The target is a flavin reductase from Alphaproteobacteria.

Target sequence: MSTIEIDTRELRNAFGCFATGITVVTTLDGEGGAVGITANSFSSLSLDPPLVLWSIDKRSTTYPVFATSPHFVVSVLSAEGAPIASRFAMKGGHEIQGERTVPTALGPPTFSDSLAVFECDVFARHEGGDHVIMVGKVRRFTHLPEDDGRDCGPLLYFRGRFGNVTPLTE

Starting minibinder sequence: MSRLTVEEMREIFKDEDFREFLAERLDGDYYAVDIIRDYLELYADDDDEFFNSKFVEYYKEFLASR

Predicted structure:
């Protein structure tokens, strides 16, 4: 795929115009441990059945684990989760040890200050160029109420920068 | 070098060549380098031993590749 090139820097800049949250997706490694990876590709997909999706780069060192694991957990980060987002974007950071984690019923851990958590069976995997689309069937989920007494917004990604949200309505 | 301060890391991160080197070696995706930059600018702490260790490792690899 090296014979015709779109300007990938400009394409990434264009992608960044679509604001996203930031998640960490976790799974069990089959050897008694867990791994996580930072992703901004999370999306809802379906209510019936309840499906979500995200995509993983096939070059990721975590890809072999996600390619065969039967479950994954999506943790939607708050702004206080920037250290978590940073750690799980780095090689060698994917092994989950020493983080503030919370167990889940399906096995892969989550993080105690997540805004939302989706515990998923893998529903399907689809090829998507240099990525694989991971579709999950939501078995269990939680979310923080909007008015839970904490003043902590989402960790957002927009035009290559962290951001936060200011609602347009009251 | 076995350790960098946050201020030293911020200065190193201004080098566009280093950012491009890092982007090919981070494990998140194309946005991973942006996450590292903003973490470093907004949240990073001299006591984050994992981050410091990995940053130093990447920087040593970058210097060796020049």
């Amino acid at each position: 795929m090296s014979t015709i090139e779109i300007d990938t820097r400009e394409l990434r800049n264009a992608f960044g115009c679509f604001a996203t949250g930031i998640t960490v997706v976790t799974t069990l490694d089959g050897e008694g441990g867990a791994v996580g990876i930072t992703a901004n590709s999370f999306s809802s997909l379906s209510l019936d059945p309840p499906l979500v999706l995200w995509s993983i780069d096939k070059r990721s060192t975590t890809y072999p684990v996600f390619a065969t694991s039967p479950h994954f957990v999506v943790s939607v980060l708050s702004a206080e989760g920037a250290p978590i987002a940073s750690r799980f974007a780095m090689k060698g950071g994917h092994e989950i040890q020493g983080e503030r984690t919370v167990p889940t019923a399906l096995g892969p851990p989550t993080f105690s200050d997540s805004l939302a958590v989706f515990e998923c069976d893998v529903f399907a995997r689809h090829e998507g160029g240099d990525h694989v689309i991971m579709v999950g069937k939501v078995r269990r989920f939680t979310h923080l109420p909007e008015d839970d007494g904490r003043d902590c917004g989402p960790l957002l990604y927009f035009r290559g920068r962290f951001g936060n949200v200011t609602p347009l309505t009251e | 070098m076995s350790r960098l301060t946050v201020e030293e890391m911020r200065e190193i991160f201004k080098d566009e060549d280093f950012r491009e080197f890092l982007a090919e070696r981070l494990d998140g995706d194309y946005y991973a380098v942006d996450i590292i930059r903003d973490y470093l600018e907004l949240y990073a702490d001299d006591d984050d031993e994992f981050f410091n260790s990995k940053f130093v490792e990447y920087y040593k690899e970058f210097l060796a590749s020049r």

All structures and binding outcomes here are computed predictions, and none was measured experimentally.

## Mutant 1: Y30F/Y31W

The binder substitutions Y30F/Y31W were disfavored by the calculation, so the starting design remained the baseline. In this loop, F30 still lay against target R12 and F15 and added H131. W31 kept target N40 and Y157 but traded A39 for F15 and lost the tyrosine's hydrogen bond to the N40 backbone, a possible source of the penalty.

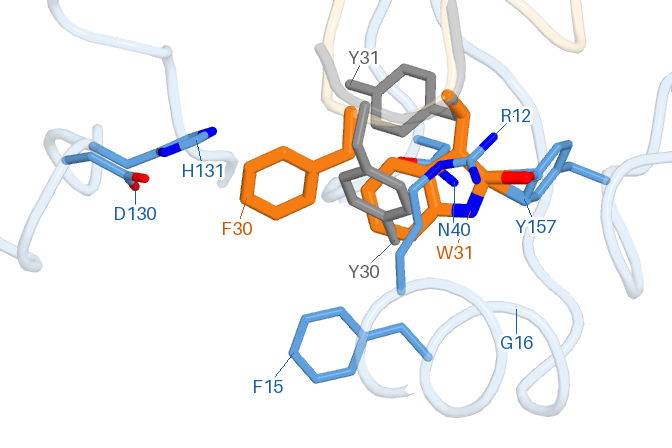
Y30F/Y31W near target R12, F15, N40 and Y157, with old side chains gray, new ones orange and target residues blue. Each close-up shows one of several predicted models, with close polar atoms joined by dashes; only those that persist from model to model count as bonds in the text.

## Mutant 2: D34E/I35V

D34E/I35V, in helix 3, underperformed in silico. The longer E34 still touched target Y157 and G160 but no longer hydrogen-bonded to Y157. The smaller V35 kept target A85 and F162 while losing I22. Even conservative changes may have loosened the fit here.

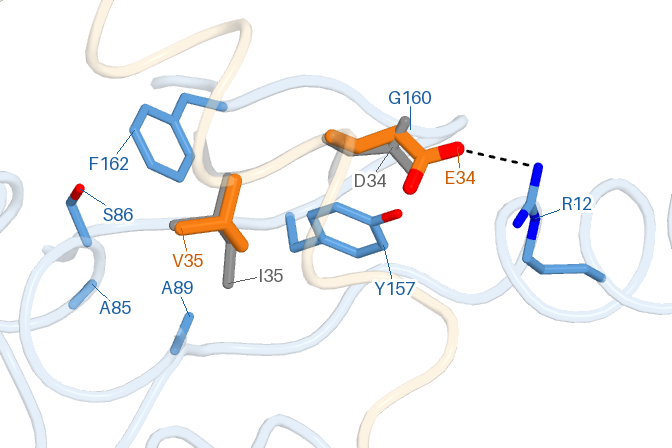
D34E/I35V beside target A85, Y157, G160 and F162.

## Mutant 3: E24D/Y31W

E24D/Y31W was predicted to be harmless but no improvement, and was not kept. Neither acid at position 24 made a lasting target contact. W31 lost the hydrogen bond to the target's N40 backbone but packed against T38 as well as A39, N40 and Y157, perhaps an even trade.

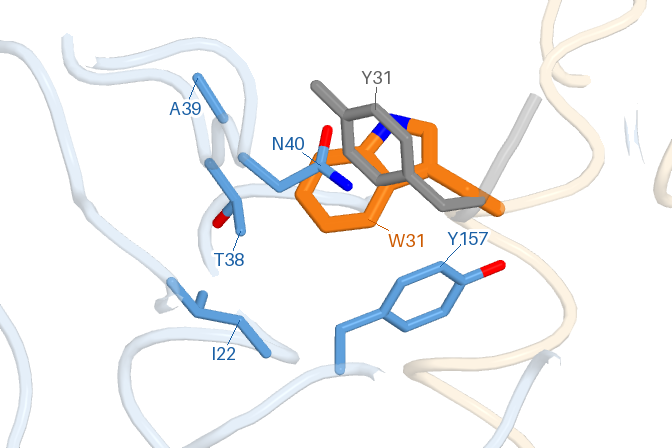
Y31W among target T38, A39, N40 and Y157.

## Mutant 4: I35S/K54I

I35S/K54I was expected to reduce affinity sharply. Binder I35 had rested against target I22, A85 and F162, while K54 had met target M90 and the K91 backbone. The mutant could not be placed reliably, leaving its contacts unknown, but a small, polar serine seems ill suited to that hydrophobic patch.

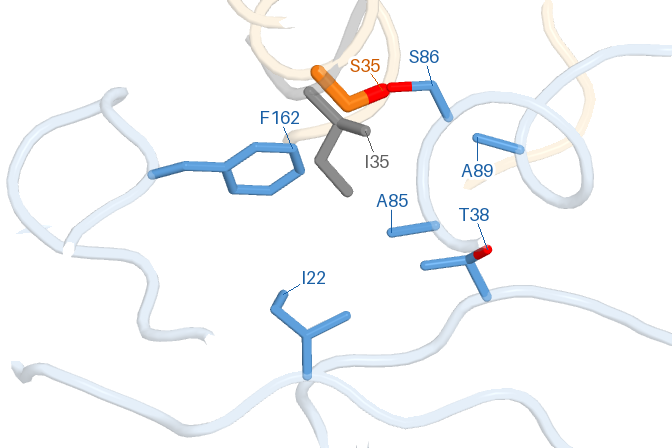
I35S with target I22, A85 and F162.

## Mutant 5: R37K/K54I

The calculation disfavored R37K/K54I. Binder R37 had hydrogen-bonded to the backbone of target G160, which K37 only grazed. I54 touched target M90 and G92 but, with no polar side-chain group, gave up the bond to the K91 backbone. Either loss could have mattered.

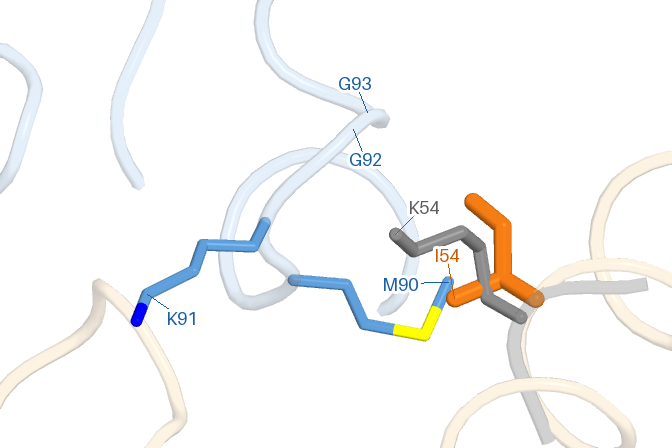
K54I next to target M90, K91 and G92.

## Mutant 6: D34I/I35L

D34I/I35L underperformed badly in silico, and no dependable binding geometry emerged. Isoleucine cannot reproduce the aspartate's hydrogen bond to target Y157, and leucine's different branching may have fitted poorly against target I22, A85 and F162.

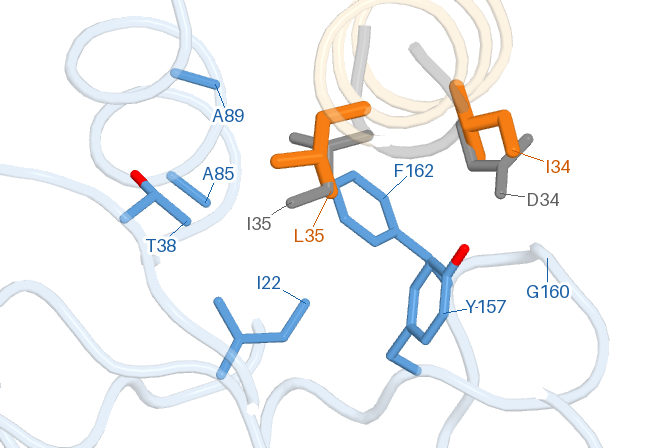
D34I/I35L with target I22, A85, Y157 and F162.

## Mutant 7: D27T/D34W

D27T/D34W was predicted to be very harmful. Binder D27 had hydrogen-bonded to target S60, T61 and H94, whereas T27 merely brushed R59. The bulky W34 hardly engaged target Y157 or G160. Both sites appear to suit a compact carboxylate that can accept hydrogen bonds.

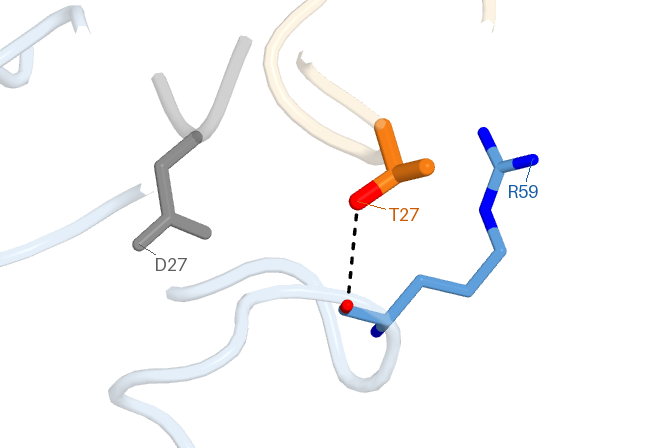
D27T near target R59, with the old binder overlaid on the new pose.

## Mutant 8: E41D/Y58F

E41D/Y58F was expected to reduce affinity. The shorter D41 lost the salt bridge to target R161, presumably for lack of reach. F58 stayed against target M90 but, without the hydroxyl, made no hydrogen bond to the K91 backbone.

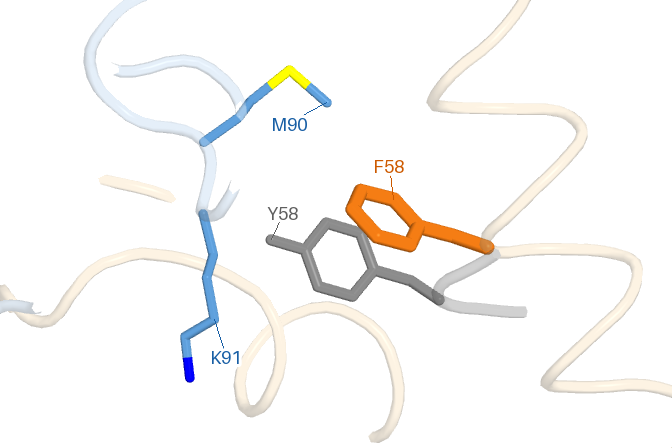
Y58F beside target M90 and K91.

## Mutant 9: Y39P/F50H

The calculation strongly disfavored Y39P/F50H and left its placement uncertain. Binder Y39 had covered target A82, P83 and S86, and F50 had lain over target R87, G92 and G93. Proline may have distorted helix 3, while histidine offered a smaller, more polar ring in helix 4.

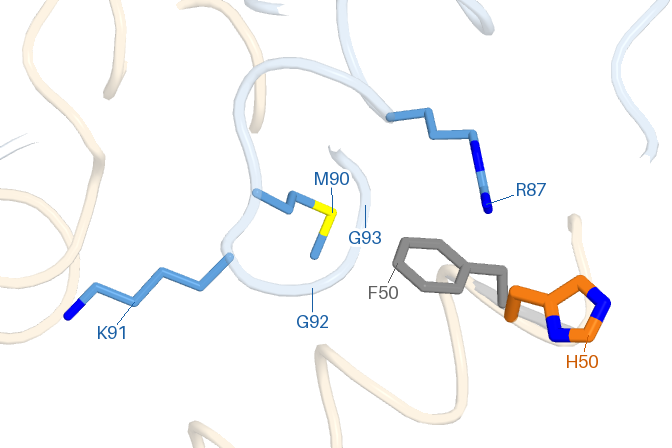
F50H laid onto the earlier pose, near target R87, G92 and G93.

## Mutant 10: Y30F/D38S

Y30F/D38S outperformed the starting design in silico and became the baseline. The binder shifted: residue 30 left target R12 and F15 for a site formed by I22, T38, A39, N40, A89 and Y157, while binder Y31 moved out to target R12. This largely nonpolar site plausibly suits a ring without a hydroxyl.

S38 still touched target F162 but lost the aspartate's salt bridge to R161 and hydrogen bond to the F162 backbone. The new packing may have outweighed those losses, though neither substitution was tested alone.

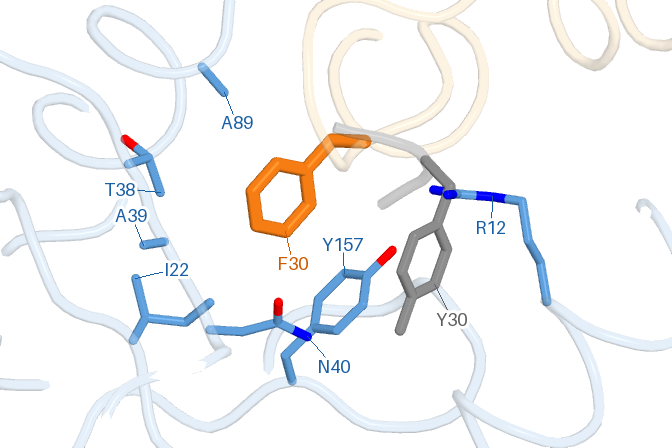
Y30F with target I22, T38, A39, N40, A89 and Y157.

## Mutant 11: D34R/F50D

A large drop in affinity was expected for D34R/F50D, which had no trustworthy pose. D34R reversed the charge of a residue that had bonded to target Y157. F50D removed the ring covering target R87, M90, G92 and G93, and an acid probably could not replace that surface, even with an arginine nearby.

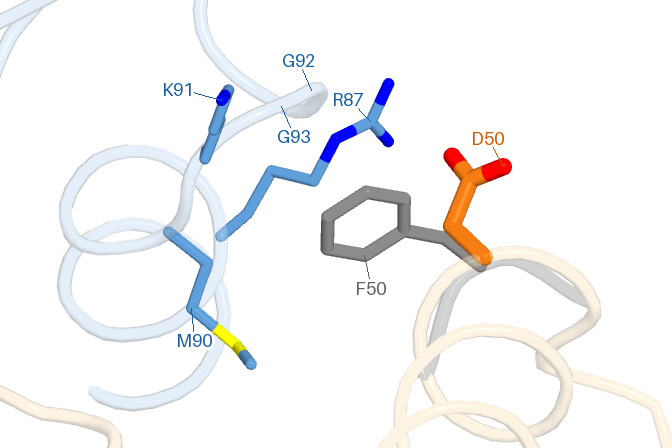
F50D laid onto the earlier pose, beside target R87, M90, G92 and G93.

## Mutant 12: A23R/Y31W

A23R/Y31W underperformed the baseline in silico. Position 23, previously without a steady partner, now put a positive charge against target R12. Residue 31 left R12 for target F15, N40 and Y157, the pose moved, and binder F30 lost target I22. Charge repulsion and competition between the loop's rings are both plausible costs.

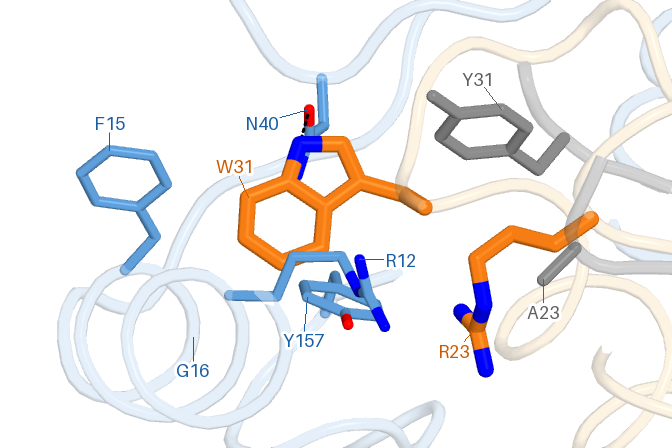
A23R/Y31W near target R12, F15, N40 and Y157, with the old binder overlaid on the new pose.

## Mutant 13: Y31W/S38N

Y31W/S38N was predicted to be harmful. N38 gained hydrogen bonds to the backbone of target G160 and F162. However, W31 again moved to target F15, N40 and Y157, and binder F30 again lost target I22, a rearrangement that may have cost more than the new bonds supplied.

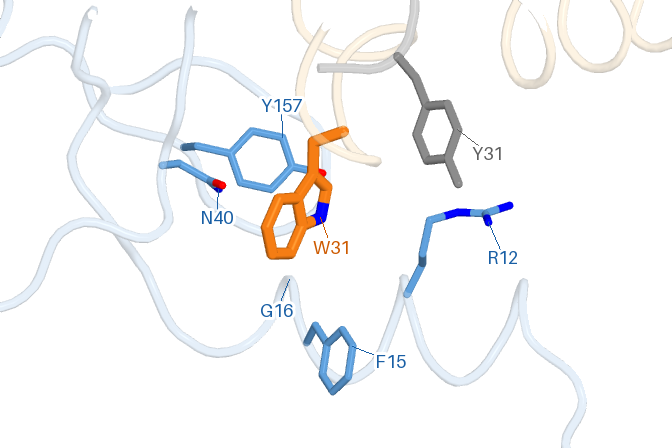
Y31W near target F15, N40 and Y157, with the old binder superimposed on the new pose.

## Mutant 14: S38N/F51M

S38N/F51M was favored by the calculation and carried forward. Where serine had only touched target F162, N38 bonded to the G160 and F162 backbone and packed against R161 too, this time without a change of pose. An amide both donates and accepts hydrogen bonds, which suits exposed backbone. M51 kept target S86 and M90 but lost R87, and its share of the gain is unclear.

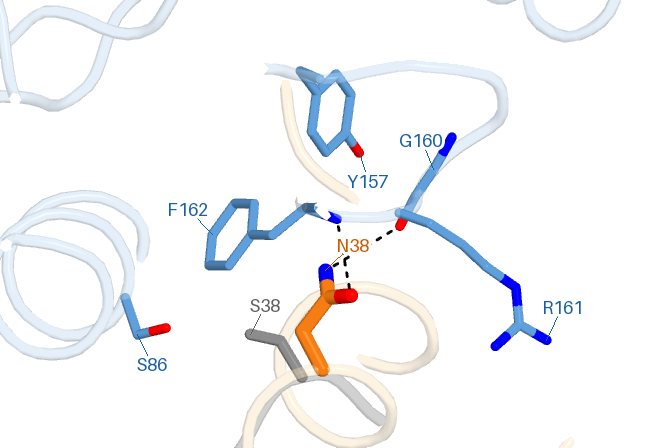
S38N beside target G160, R161 and F162.

## Mutant 15: E20I/F30Y

E20I/F30Y was heavily disfavored in the calculation. I20 lost helix 2's salt bridge to target R9. With the hydroxyl restored, residue 30 returned to target R12 and F15, and binder Y31 moved back to target A39 and N40. That reversal supports a preference for phenylalanine, although the missing salt bridge may also have counted.

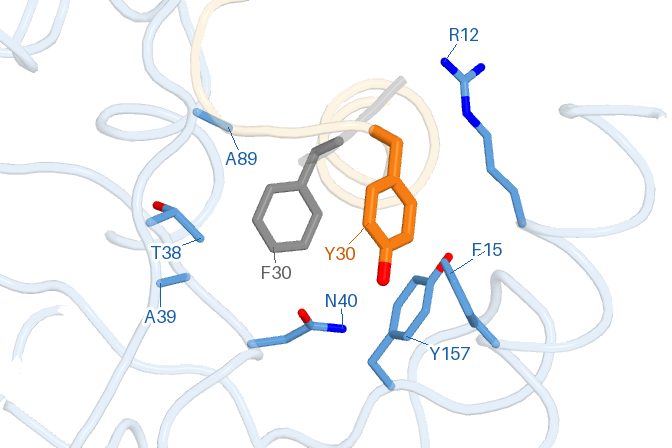
F30Y with target R12, F15, A39, N40 and Y157.

## Mutant 16: F50T/Y58R

F50T/Y58R was expected to reduce affinity greatly. Phenylalanine had spanned target R87, M90, G92 and G93, but T50 scarcely reached R87. R58 lost the tyrosine's contact with target M90 and found no stable replacement. Helix 4 seems to depend on aromatic coverage of this surface.

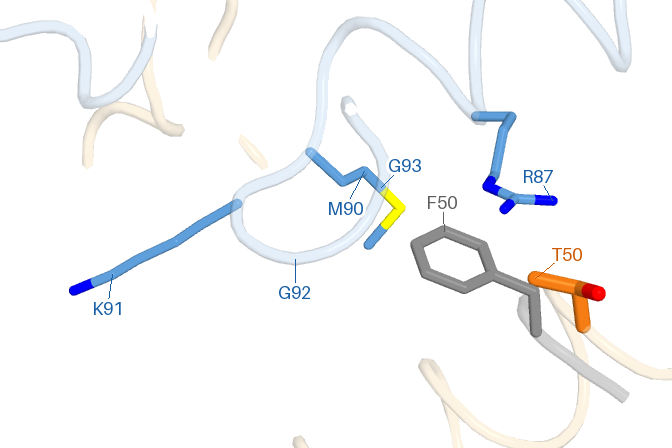
F50T near target R87, M90, G92 and G93.

## Mutant 17: D29Y/D34Q

In silico, D29Y/D34Q underperformed by a wide margin. Y29 stayed against target H131, exchanged a hydrogen bond to it for one to N40, and removed a negative charge near target D57. Q34 kept target G160 and bonded to Y157. These contacts do not explain so large a decline.

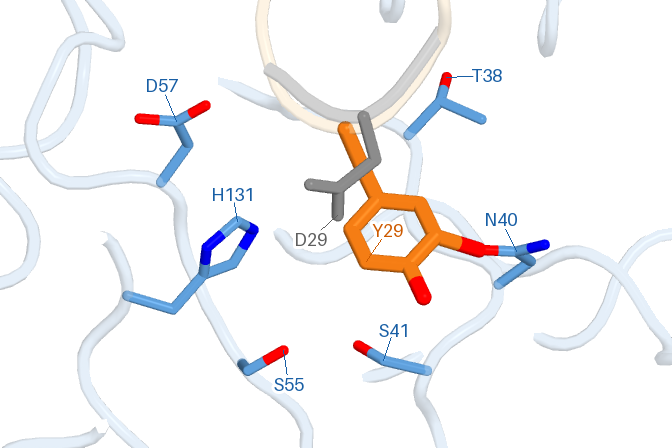
D29Y among target N40, D57 and H131.

## Mutant 18: L26G/Y31W

L26G/Y31W was predicted to be helpful and became the baseline. Y31 had touched and hydrogen-bonded to target R12, while W31 packed against both R9 and R12, a sensible setting for a broad aromatic ring. Binder E24 also gained a salt bridge to target R9. Position 26 had no steady contact before or after, but glycine's flexibility may have helped the loop accommodate a tryptophan that had brought no gain in earlier combinations.

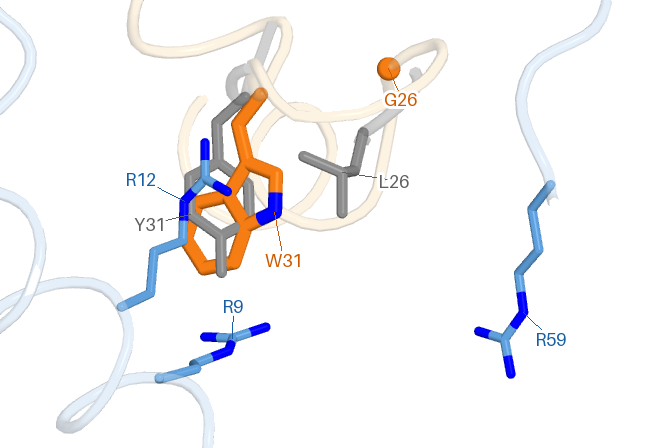
L26G/Y31W with target R9, R12 and R59.

## Mutant 19: E20D/F50Y

E20D/F50Y was disfavored by the calculation. The shorter D20 lost the salt bridge to target R9. Y50 kept target R87 and G93 and added a hydrogen bond to the G93 backbone, but no longer covered M90 or G92. The new bond apparently did not offset these losses.

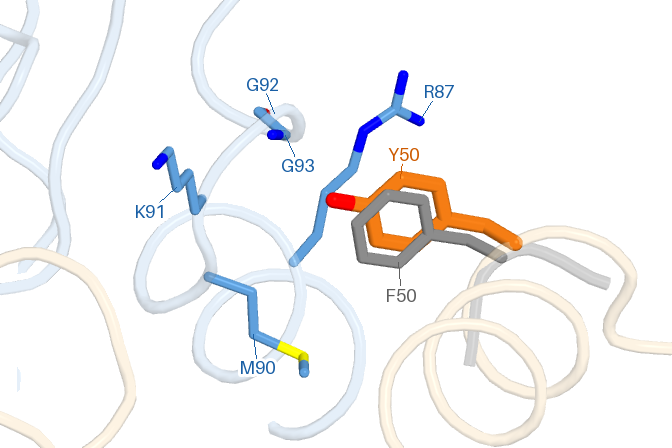
F50Y beside target R87, M90, G92 and G93.

## The resulting design

The best design was mutant 18, which differed from the start by L26G/Y30F/Y31W/D38N/F51M. It far outperformed the starting binder in silico, and its interface was predicted with confidence.

Final sequence: MSRLTVEEMREIFKDEDFREFLAERGDGDFWAVDIIRNYLELYADDDDEFMNSKFVEYYKEFLASR

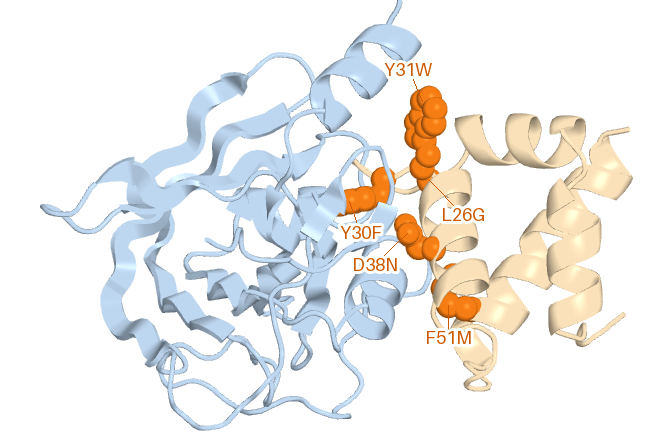
The final complex, with the target pale blue, the binder pale orange and side chains that differ from the start as orange spheres.

## What this target wants

The predictions favored nonpolar packing from the binder's loop and helices 3 and 4. Phenylalanine at 30 suited the site around target A39, A89 and Y157, and phenylalanine at 50 covered target R87, M90, G92 and G93. Binder I35, M51, K54 and Y58 gathered around target M90. Tryptophan at 31 was favored only in the design with G26, where it faced target R9 and R12.

Among polar residues, the predictions favored aspartate at 27 for target S60, T61 and H94, asparagine at 38 for the target's G160 and F162 backbone, and glutamates at 20 and 41 long enough to reach target R9 and R161. Binder D29 and D34 also stayed, ending up paired with target H131 and R12.

Changes to avoid, on these predictions, include shortening those glutamates, replacing binder D27, D34, I35 or F50, and putting proline in helix 3 or a positive charge against target R12. Because substitutions always came in pairs, each single-position preference remains an inference.